# Side-chain edits in a minibinder against a gammaproteobacterial restriction endonuclease

The binder covered a surface near the N-terminus of a restriction endonuclease from Gammaproteobacteria, where strands carrying both hydrophobic and polar side chains lead into an acidic helical segment. All structures and binding effects described here were computational predictions, not laboratory measurements.

Target sequence: MRGIGKILTSGELFVDWSKNTFQVINNNELIYIQSLDILDVHGWGSLYEKYVGQLYQKQGYEVIFHGLNKGLHDKGIDLIMNKGNDVIYVQCKYKAHSKISQNLIEKILYSAGNFISRTHKSGQAFLWLIVPDENKCFTINTKSKLSSRAYFEHHNKTQNKVKLRVVEIKM

Starting binder sequence: DEDEREEEAEDFIAELALLARAIRTLRRLYREYPNSPKVRRQAEPQIRFNRRQFRRVARELREFLR

Structure prediction before any mutation:
Amino acid sequence: MRGIGKILTSGELFVDWSKNTFQVINNNELIYIQSLDILDVHGWGSLYEKYVGQLYQKQGYEVIFHGLNKGLHDKGIDLIMNKGNDVIYVQCKYKAHSKISQNLIEKILYSAGNFISRTHKSGQAFLWLIVPDENKCFTINTKSKLSSRAYFEHHNKTQNKVKLRVVEIKM
Amino acid sequence: DEDEREEEAEDFIAELALLARAIRTLRRLYREYPNSPKVRRQAEPQIRFNRRQFRRVARELREFLR
């Protein structure tokens, strides 16, 4: 899959479910069109990151597409969104072969925590886990009976420094 | 081991089917937008790319089945 991150950051994304395509438009000019059928797991993830970030840009957030722009193994954060004095660090999780387990939440918290610790300068920090279907994508731990959503949102080791939230954005 | 091999062959076949559908999807745009050179100009290189990927995956499947 050719540099989809660069294409996605080159303009405004439009997804057309009726034609099963996505397109990128820059300055009212169509610069890219492709079938959704060619997207693998990483391609869908990149598409979702762009979709979410674009949605918040339209709501007045300043959005940095960290995951798409860097192409690096700096794996903690997909988006950085600013509004006022608040900084919202975002991890997007689009359709995967498995649900978001407690183990994956621990990895997210660890990697995002490390990124925020070395990057965050001032203001209130938030970490949002953005998913397409909050009712279907989380597991329940067999021992604790705690959902992995609740494990994320009520993780007490980060409550005083970074506020945690699950956000549902349907694409 | 034989089940894993069959699953991998099915993965190749599924990818070929998706690439063929993607090509048809993009070609359909020529009929839906017959007077738009922008659509044709942007779809044509993607059709060529999808065809190259189809040939690559077909080759990989042939080597896998040897």

The 66-residue binder presented two helices joined by a loop. In its first helix, Arg21 formed a salt bridge with target Asp37, while Thr25, Leu26 and Leu29 rested against target Ser35, Gln34 and Ile33, respectively. Loop residue Tyr33 met target Lys19. In the second helix, Gln42 lay against target Leu30 and Ile31, Gln46 hydrogen-bonded to target Tyr32 and Gln34, and Asn50 also bonded to that glutamine.

Each mutant was made from, and compared with, the best design up to that point, called the working design.

## Phe49Tyr

Predicted binding under Phe49Tyr was impaired. Phe49, in the second helix, had only grazed target Met1 and Gln34, and the mutant could not be placed reliably on the target. Such marginal contacts did not explain why an added hydroxyl mattered. Phenylalanine was retained.

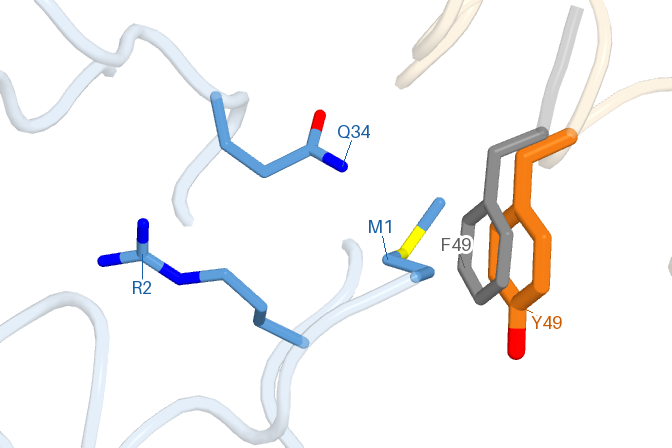
Phe49Tyr near target Met1, Arg2 and Gln34, with the old side chain gray, the new one orange and target residues blue. Only one of the repeated predictions is pictured each time, with dashes for its possible hydrogen bonds; the description keeps to bonds found in a majority of the models.

## Leu18Lys and Val39Ile

Once Leu18Lys and Val39Ile were introduced, the predicted interaction strengthened. In the first helix, Leu18 had brushed target Asp37, whereas lysine reached lightly along Asp37, Ile38, Leu39 and Asp40. In the second helix, Ile39 touched target Leu30 as faintly as valine had. Elsewhere, binder Leu29 gained contact with target Lys19, and binder Phe49 settled against target Met1. A positive charge plausibly suited the two aspartates, but neither edit was tested alone. Both entered the working design.

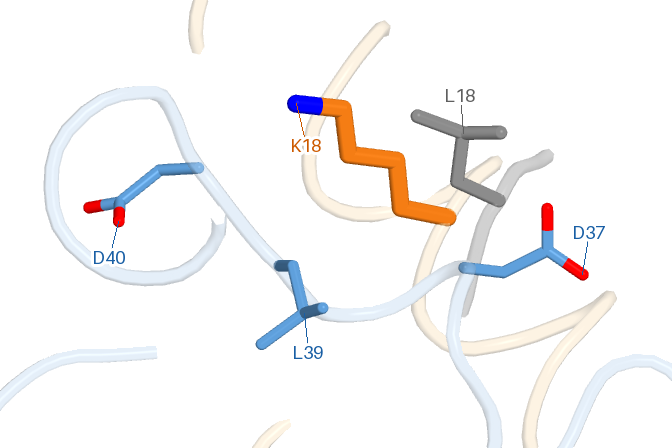
Leu18Lys beside target Asp37, Leu39 and Asp40.

## Thr25His

For Thr25His, the prediction was much weaker binding than the working design. Thr25 had sat against target Ser35 from the first helix, and with histidine no dependable binding mode emerged. The imidazole ring may have been too large for a space that accommodated threonine. The edit was dropped.

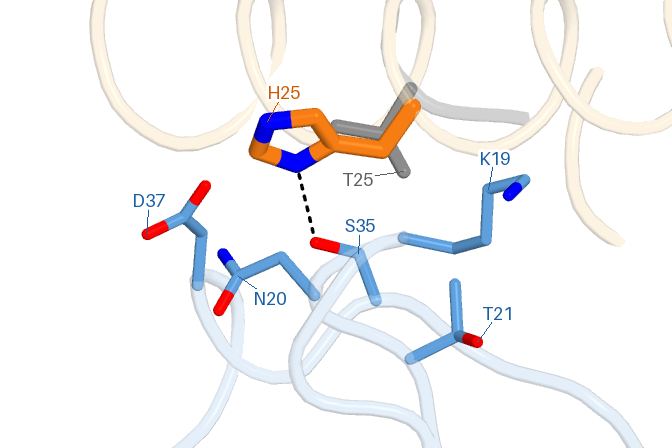
Thr25His among target Lys19, Asn20, Thr21, Ser35 and Asp37.

## Leu26Asn and Ser36Met

Together, Leu26Asn and Ser36Met amounted to a predicted improvement. Leu26 had merely leaned on target Gln34, whereas asparagine hydrogen-bonded to it, amide to amide. In the loop, Ser36 had lacked a steady partner, and methionine supplied a hydrophobic contact with target Leu30.

The binder also shifted on the target. Its Lys18 closed on target Asp37, its Arg28 bonded to the backbone of target Lys19, and its Tyr33 moved from Lys19 to Leu30. Binder Leu29 lost contact with target Lys19, and binder Gln42 lost a hydrogen bond to the target Leu30 backbone. The gain could not be assigned to either edit, and both were carried forward.

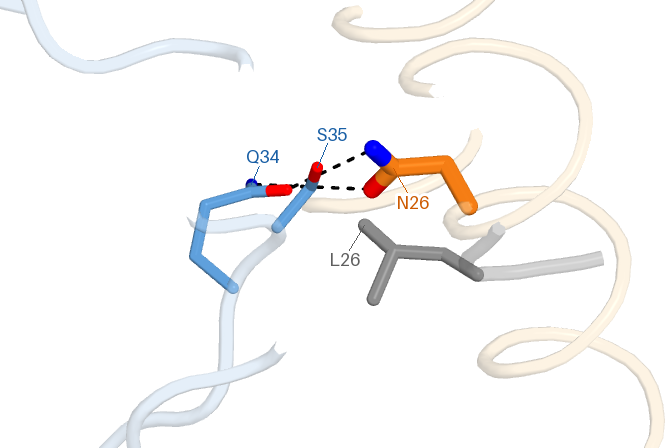
Leu26Asn beside target Gln34 and Ser35.

## Gln46Ser

Engineered into the working design, Gln46Ser loosened predicted binding. By this stage, binder Gln46 lay against target Gln34 and Ile38, and serine only skimmed them. The shorter side chain probably could not fill the gap between the second helix and the target. Glutamine stayed.

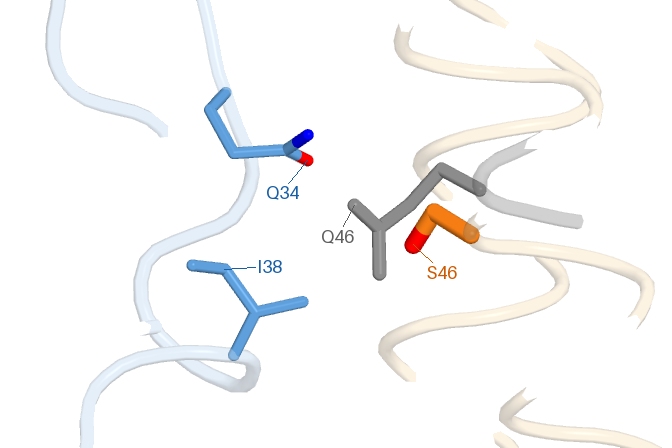
Gln46Ser facing target Gln34 and Ile38.

## Arg21Lys and Arg28Tyr

Set against the working design, the mutant carrying Arg21Lys and Arg28Tyr was predicted to bind far more weakly. In the first helix, Arg21 had lain against target Asp37 and formed a salt bridge with it, and Arg28 had bonded to the target Lys19 backbone. The mutant had no well-defined position. Lysine kept the charge but not arginine's broad hydrogen-bonding group, while tyrosine kept neither, so either edit could have been responsible. Both were discarded.

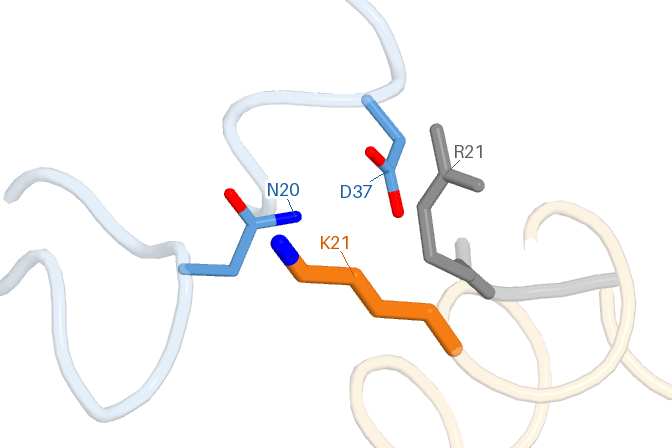
Arg21Lys near target Asn20 and Asp37.

## Lys38Arg

Predicted binding under Lys38Arg was essentially preserved. Lys38, in the second helix, had made no lasting target contact, and arginine just reached target Ile31. This peripheral position appeared to accept either basic side chain. The working design kept lysine.

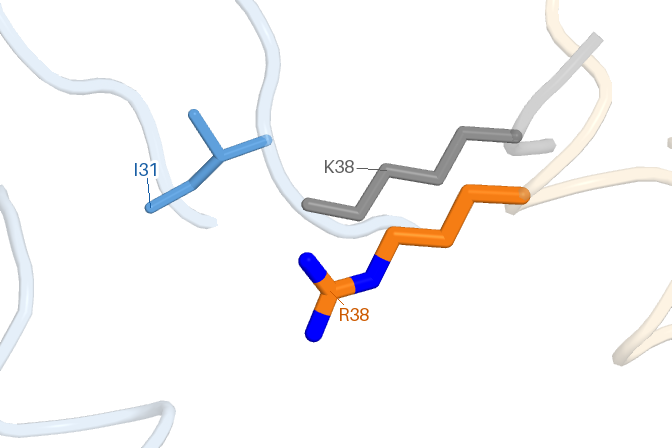
Lys38Arg near target Ile31.

## Arg28Ser and Leu29Ser

Once Arg28Ser and Leu29Ser were in place, the modelled interaction weakened sharply. Binder Arg28 had bonded to the target Lys19 backbone, and Leu29 had covered target Ile33. No reliable complex was obtained with the serines, which probably offered too little reach and too little hydrophobic surface. Their separate effects were unresolved, and neither was kept.

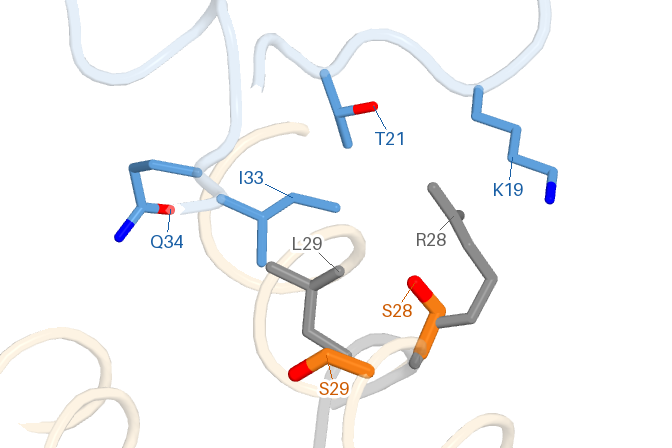
Arg28Ser and Leu29Ser laid onto the working design's pose, with target Lys19, Thr21, Ile33 and Gln34.

## Asn26Leu and Gln46Asn

For Asn26Leu with Gln46Asn, the prediction was a large loss of binding. Both original residues had engaged target Gln34, Asn26 by a hydrogen bond and Gln46 by a close contact that extended to target Ile38. The mutant's placement was uncertain. Leucine could not make that side-chain bond, and asparagine shortened the reach from position 46. Earlier designs had accommodated Leu26, so the reversion alone need not have caused the loss. The pair was dropped.

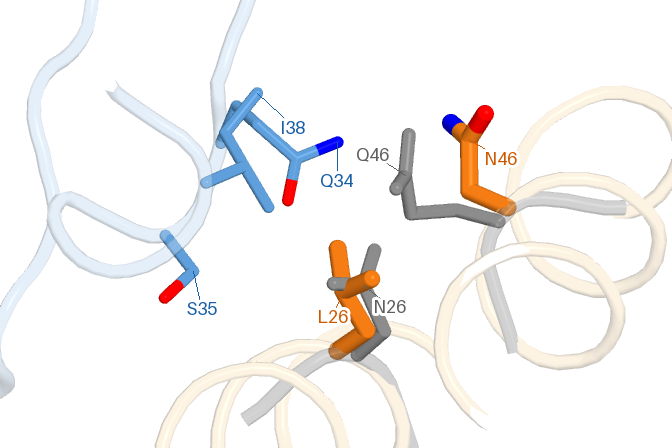
Asn26Leu and Gln46Asn laid onto the working design's pose, with target Gln34, Ser35 and Ile38.

## Tyr33Glu and Asn50His

Together, Tyr33Glu and Asn50His amounted to a major predicted setback. The binder's Tyr33 had covered target Leu30 and Ile33, while Asn50 by now only brushed target Ile38. The mutant lacked a convincing binding mode. Placing a carboxylate against two hydrophobic side chains was a likely cause, although the histidine could also have contributed. Neither edit was adopted.

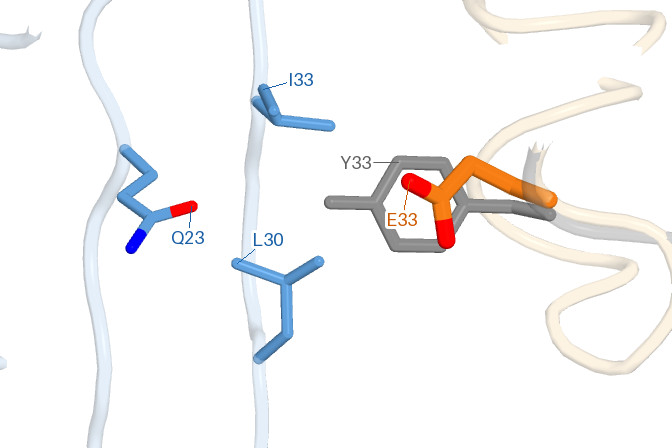
Tyr33Glu near target Gln23, Leu30 and Ile33.

## Lys18Asn and Gln42Trp

Engineered into the working design, Lys18Asn and Gln42Trp greatly loosened predicted binding. Binder Lys18 had rested on target Asp37 and Gln42 on target Tyr32, but the mutant could not be positioned with confidence. Asparagine removed a positive charge beside the acidic segment, and tryptophan may have crowded the target strand. The two effects were not separated, and both edits were set aside.

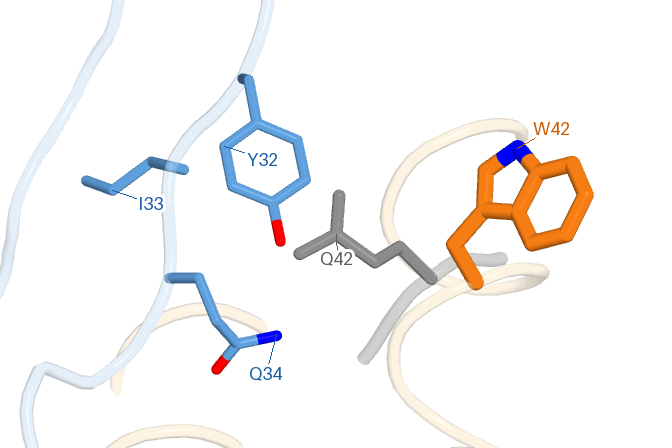
Gln42Trp laid onto the working design's pose, with target Tyr32, Ile33 and Gln34.

## Arg21Lys and Gln46Glu

Compared with the working design, the mutant with Arg21Lys and Gln46Glu was expected to bind much more weakly. No trustworthy complex remained in which to assess the former contacts of binder Arg21 with target Asp37, or of Gln46 with target Gln34 and Ile38. Glutamate matched glutamine in size but brought negative charge toward an acidic region. Lys21 had now appeared in two much weaker mutants, though never alone. Neither edit was retained.

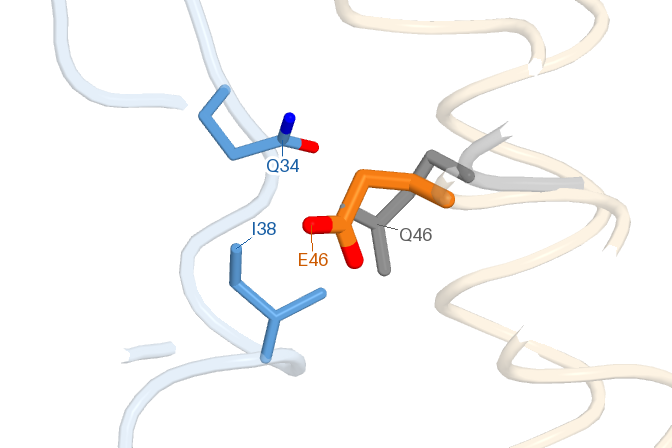
Gln46Glu facing target Gln34 and Ile38.

## Lys18Asn and Arg21Asp

Predicted binding under Lys18Asn and Arg21Asp was severely impaired. Both basic residues had contacted target Asp37, and without them the binder had no clear position. The edits removed two positive charges and put a carboxylate in place of the salt-bridging arginine, which probably turned attraction into repulsion. The working design was unchanged.

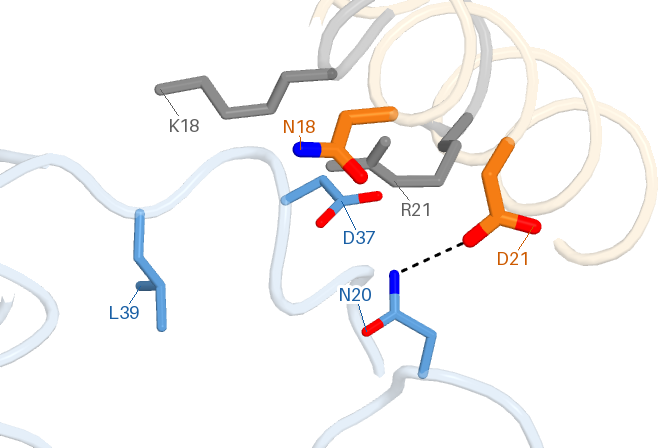
Lys18Asn and Arg21Asp near target Asn20, Asp37 and Leu39.

## Asn26Tyr and Gln46Phe

Once Asn26Tyr and Gln46Phe were introduced, the computed interaction weakened greatly. Binder Asn26 had hydrogen-bonded to target Gln34, and Gln46 had lain against Gln34 and Ile38. With aromatic rings replacing both amides, no credible arrangement was found. The rings may have crowded the target glutamine while depriving it of a polar partner. Both edits were dropped.

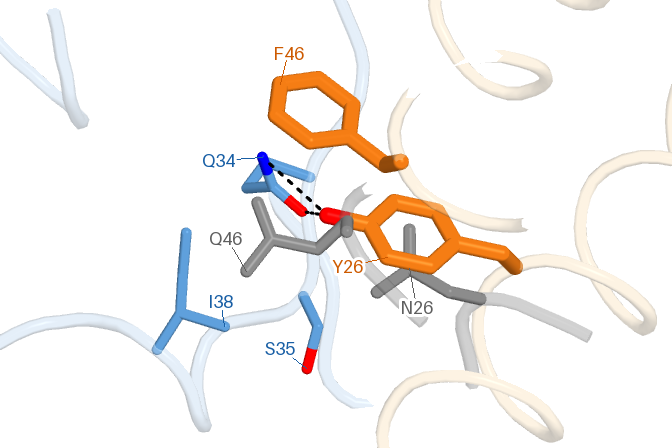
Asn26Tyr and Gln46Phe around target Gln34, Ser35 and Ile38.

## Ala43Leu

For Ala43Leu, the prediction was much stronger binding than the working design. Ala43, in the second helix, had no steady target contact, and leucine touched target Ile33 and Gln34 only lightly. The larger changes lay in the binder's first helix: Ala22 met target Asp37, Asn26 bonded to the target Ser35 backbone, and Leu29 reached target Thr21. Leucine's own contacts seemed too slight to explain the gain, so it may have acted by adjusting how the two helices sat. This mutant became the working design.

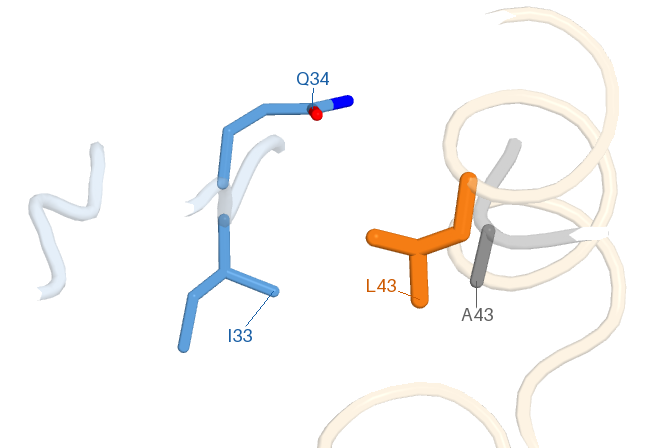
Ala43Leu near target Ile33 and Gln34.

## Leu29Tyr

Leu29Tyr amounted to a substantial predicted setback. Binder Leu29 had nestled among target Thr21, Ile33 and Gln34, and with tyrosine the complex was poorly defined. Taken with the earlier serine-containing mutant, this suggested a site suited to a medium-sized aliphatic side chain. Leucine was kept.

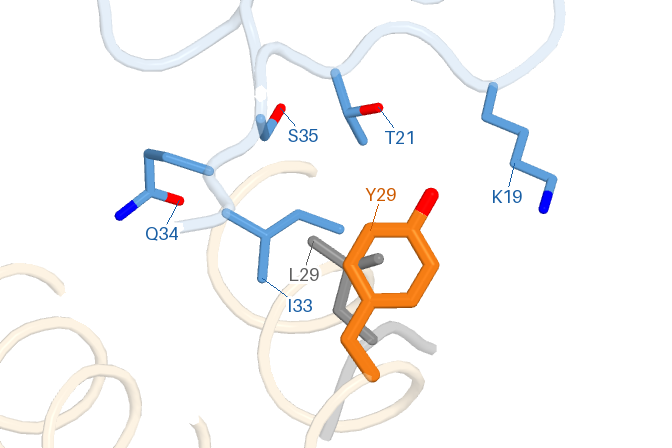
Leu29Tyr among target Lys19, Thr21, Ile33, Gln34 and Ser35.

## Arg21His and Gln46Ser

Engineered into the working design, Arg21His and Gln46Ser markedly loosened predicted binding. Histidine contacted and hydrogen-bonded to target Asn20 and Asp37, but arginine's salt bridge was gone. Serine bonded to target Gln34 but gave up glutamine's close fit against Gln34 and Ile38. Binder Gln42 gained a bond to the target Ile33 backbone, while losing one to the Ile31 backbone and a backbone hydrogen bond with Gln34.

The new hydrogen bonds apparently did not repay the lost charge pairing and contact surface. Gln46Ser alone had been unfavorable in an earlier background, so histidine could not be assigned the whole loss. Both edits were discarded.

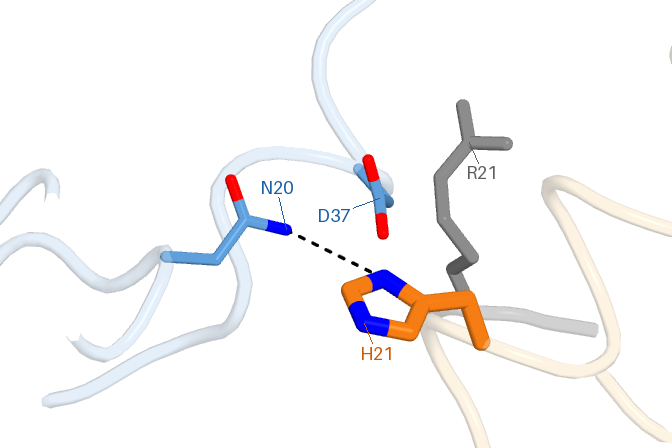
Arg21His beside target Asn20 and Asp37.

## Ile39Phe

Relative to the working design, the Ile39Phe mutant was predicted to bind far more weakly. Binder Ile39 by now lay along the target strand from Leu30 through Ile33, and the mutant could not be seated reliably. Valine and isoleucine had both been accommodated here, suggesting that the ring was too bulky despite being hydrophobic. Isoleucine remained.

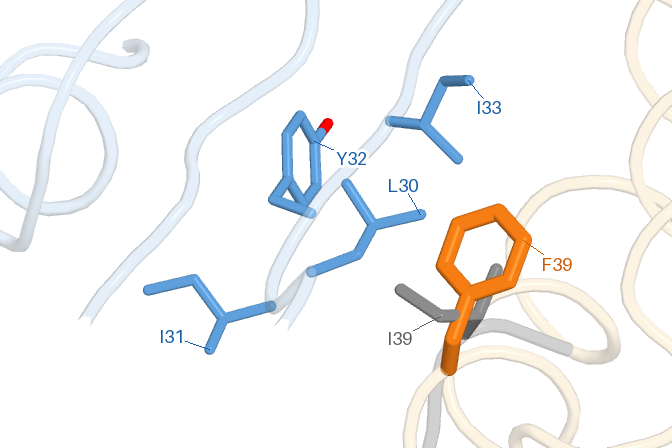
Ile39Phe against target Leu30, Ile31, Tyr32 and Ile33.

## The resulting design

The best design overall carried Leu18Lys, Leu26Asn, Ser36Met, Val39Ile and Ala43Leu. It was predicted to bind far better than the starting design, through a confidently modelled interface.

Final binder sequence: DEDEREEEAEDFIAELAKLARAIRTNRRLYREYPNMPKIRRQLEPQIRFNRRQFRRVARELREFLR

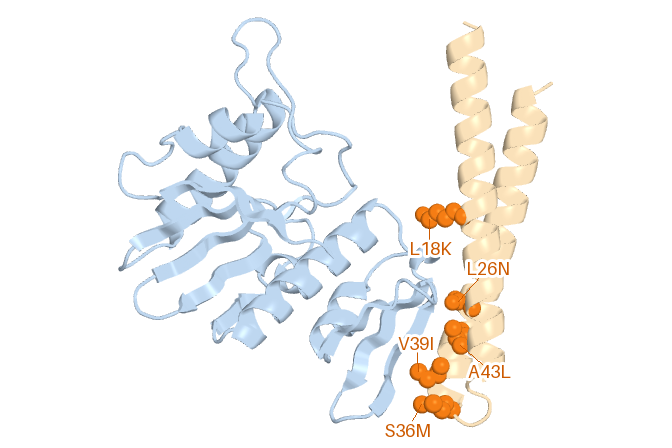
The whole final complex, with the target pale blue, the binder pale orange and side chains that differ from the start as orange spheres.

## What the target wants from a binder

At the acidic segment, the predictions favored positive charge: binder Arg21 for the salt bridge to target Asp37, and Lys18 lying against Asp37 and bonding to the target Leu39 backbone. Binder Arg28 supplied another long hydrogen-bond donor, directed at the target Lys19 backbone.

Around target Gln34 and Ser35, they favored compact residues and neutral amides. Binder Thr25 fitted against Ser35, Asn26 bonded to Gln34 and the Ser35 backbone, and Gln46 spanned Gln34 and Ile38. Binder Gln42 tied into the neighboring target strand at Ile31, Tyr32 and Gln34.

Over target Leu30 to Ile33, they favored hydrophobic cover from binder Leu29, Tyr33, Met36 and Ile39. Leucine at binder position 43 gave a large predicted gain on its own, despite little direct contact.

The predictions argued against larger rings at binder positions 25, 29 and 39, a hydroxyl on Phe49, and a short side chain at 46. With less certainty, because the edits came in pairs, they also disfavored replacing binder Arg21 or Arg28, removing the charge at 18, placing acids at 21, 33 or 46, and placing aromatics at 26, 42 or 46.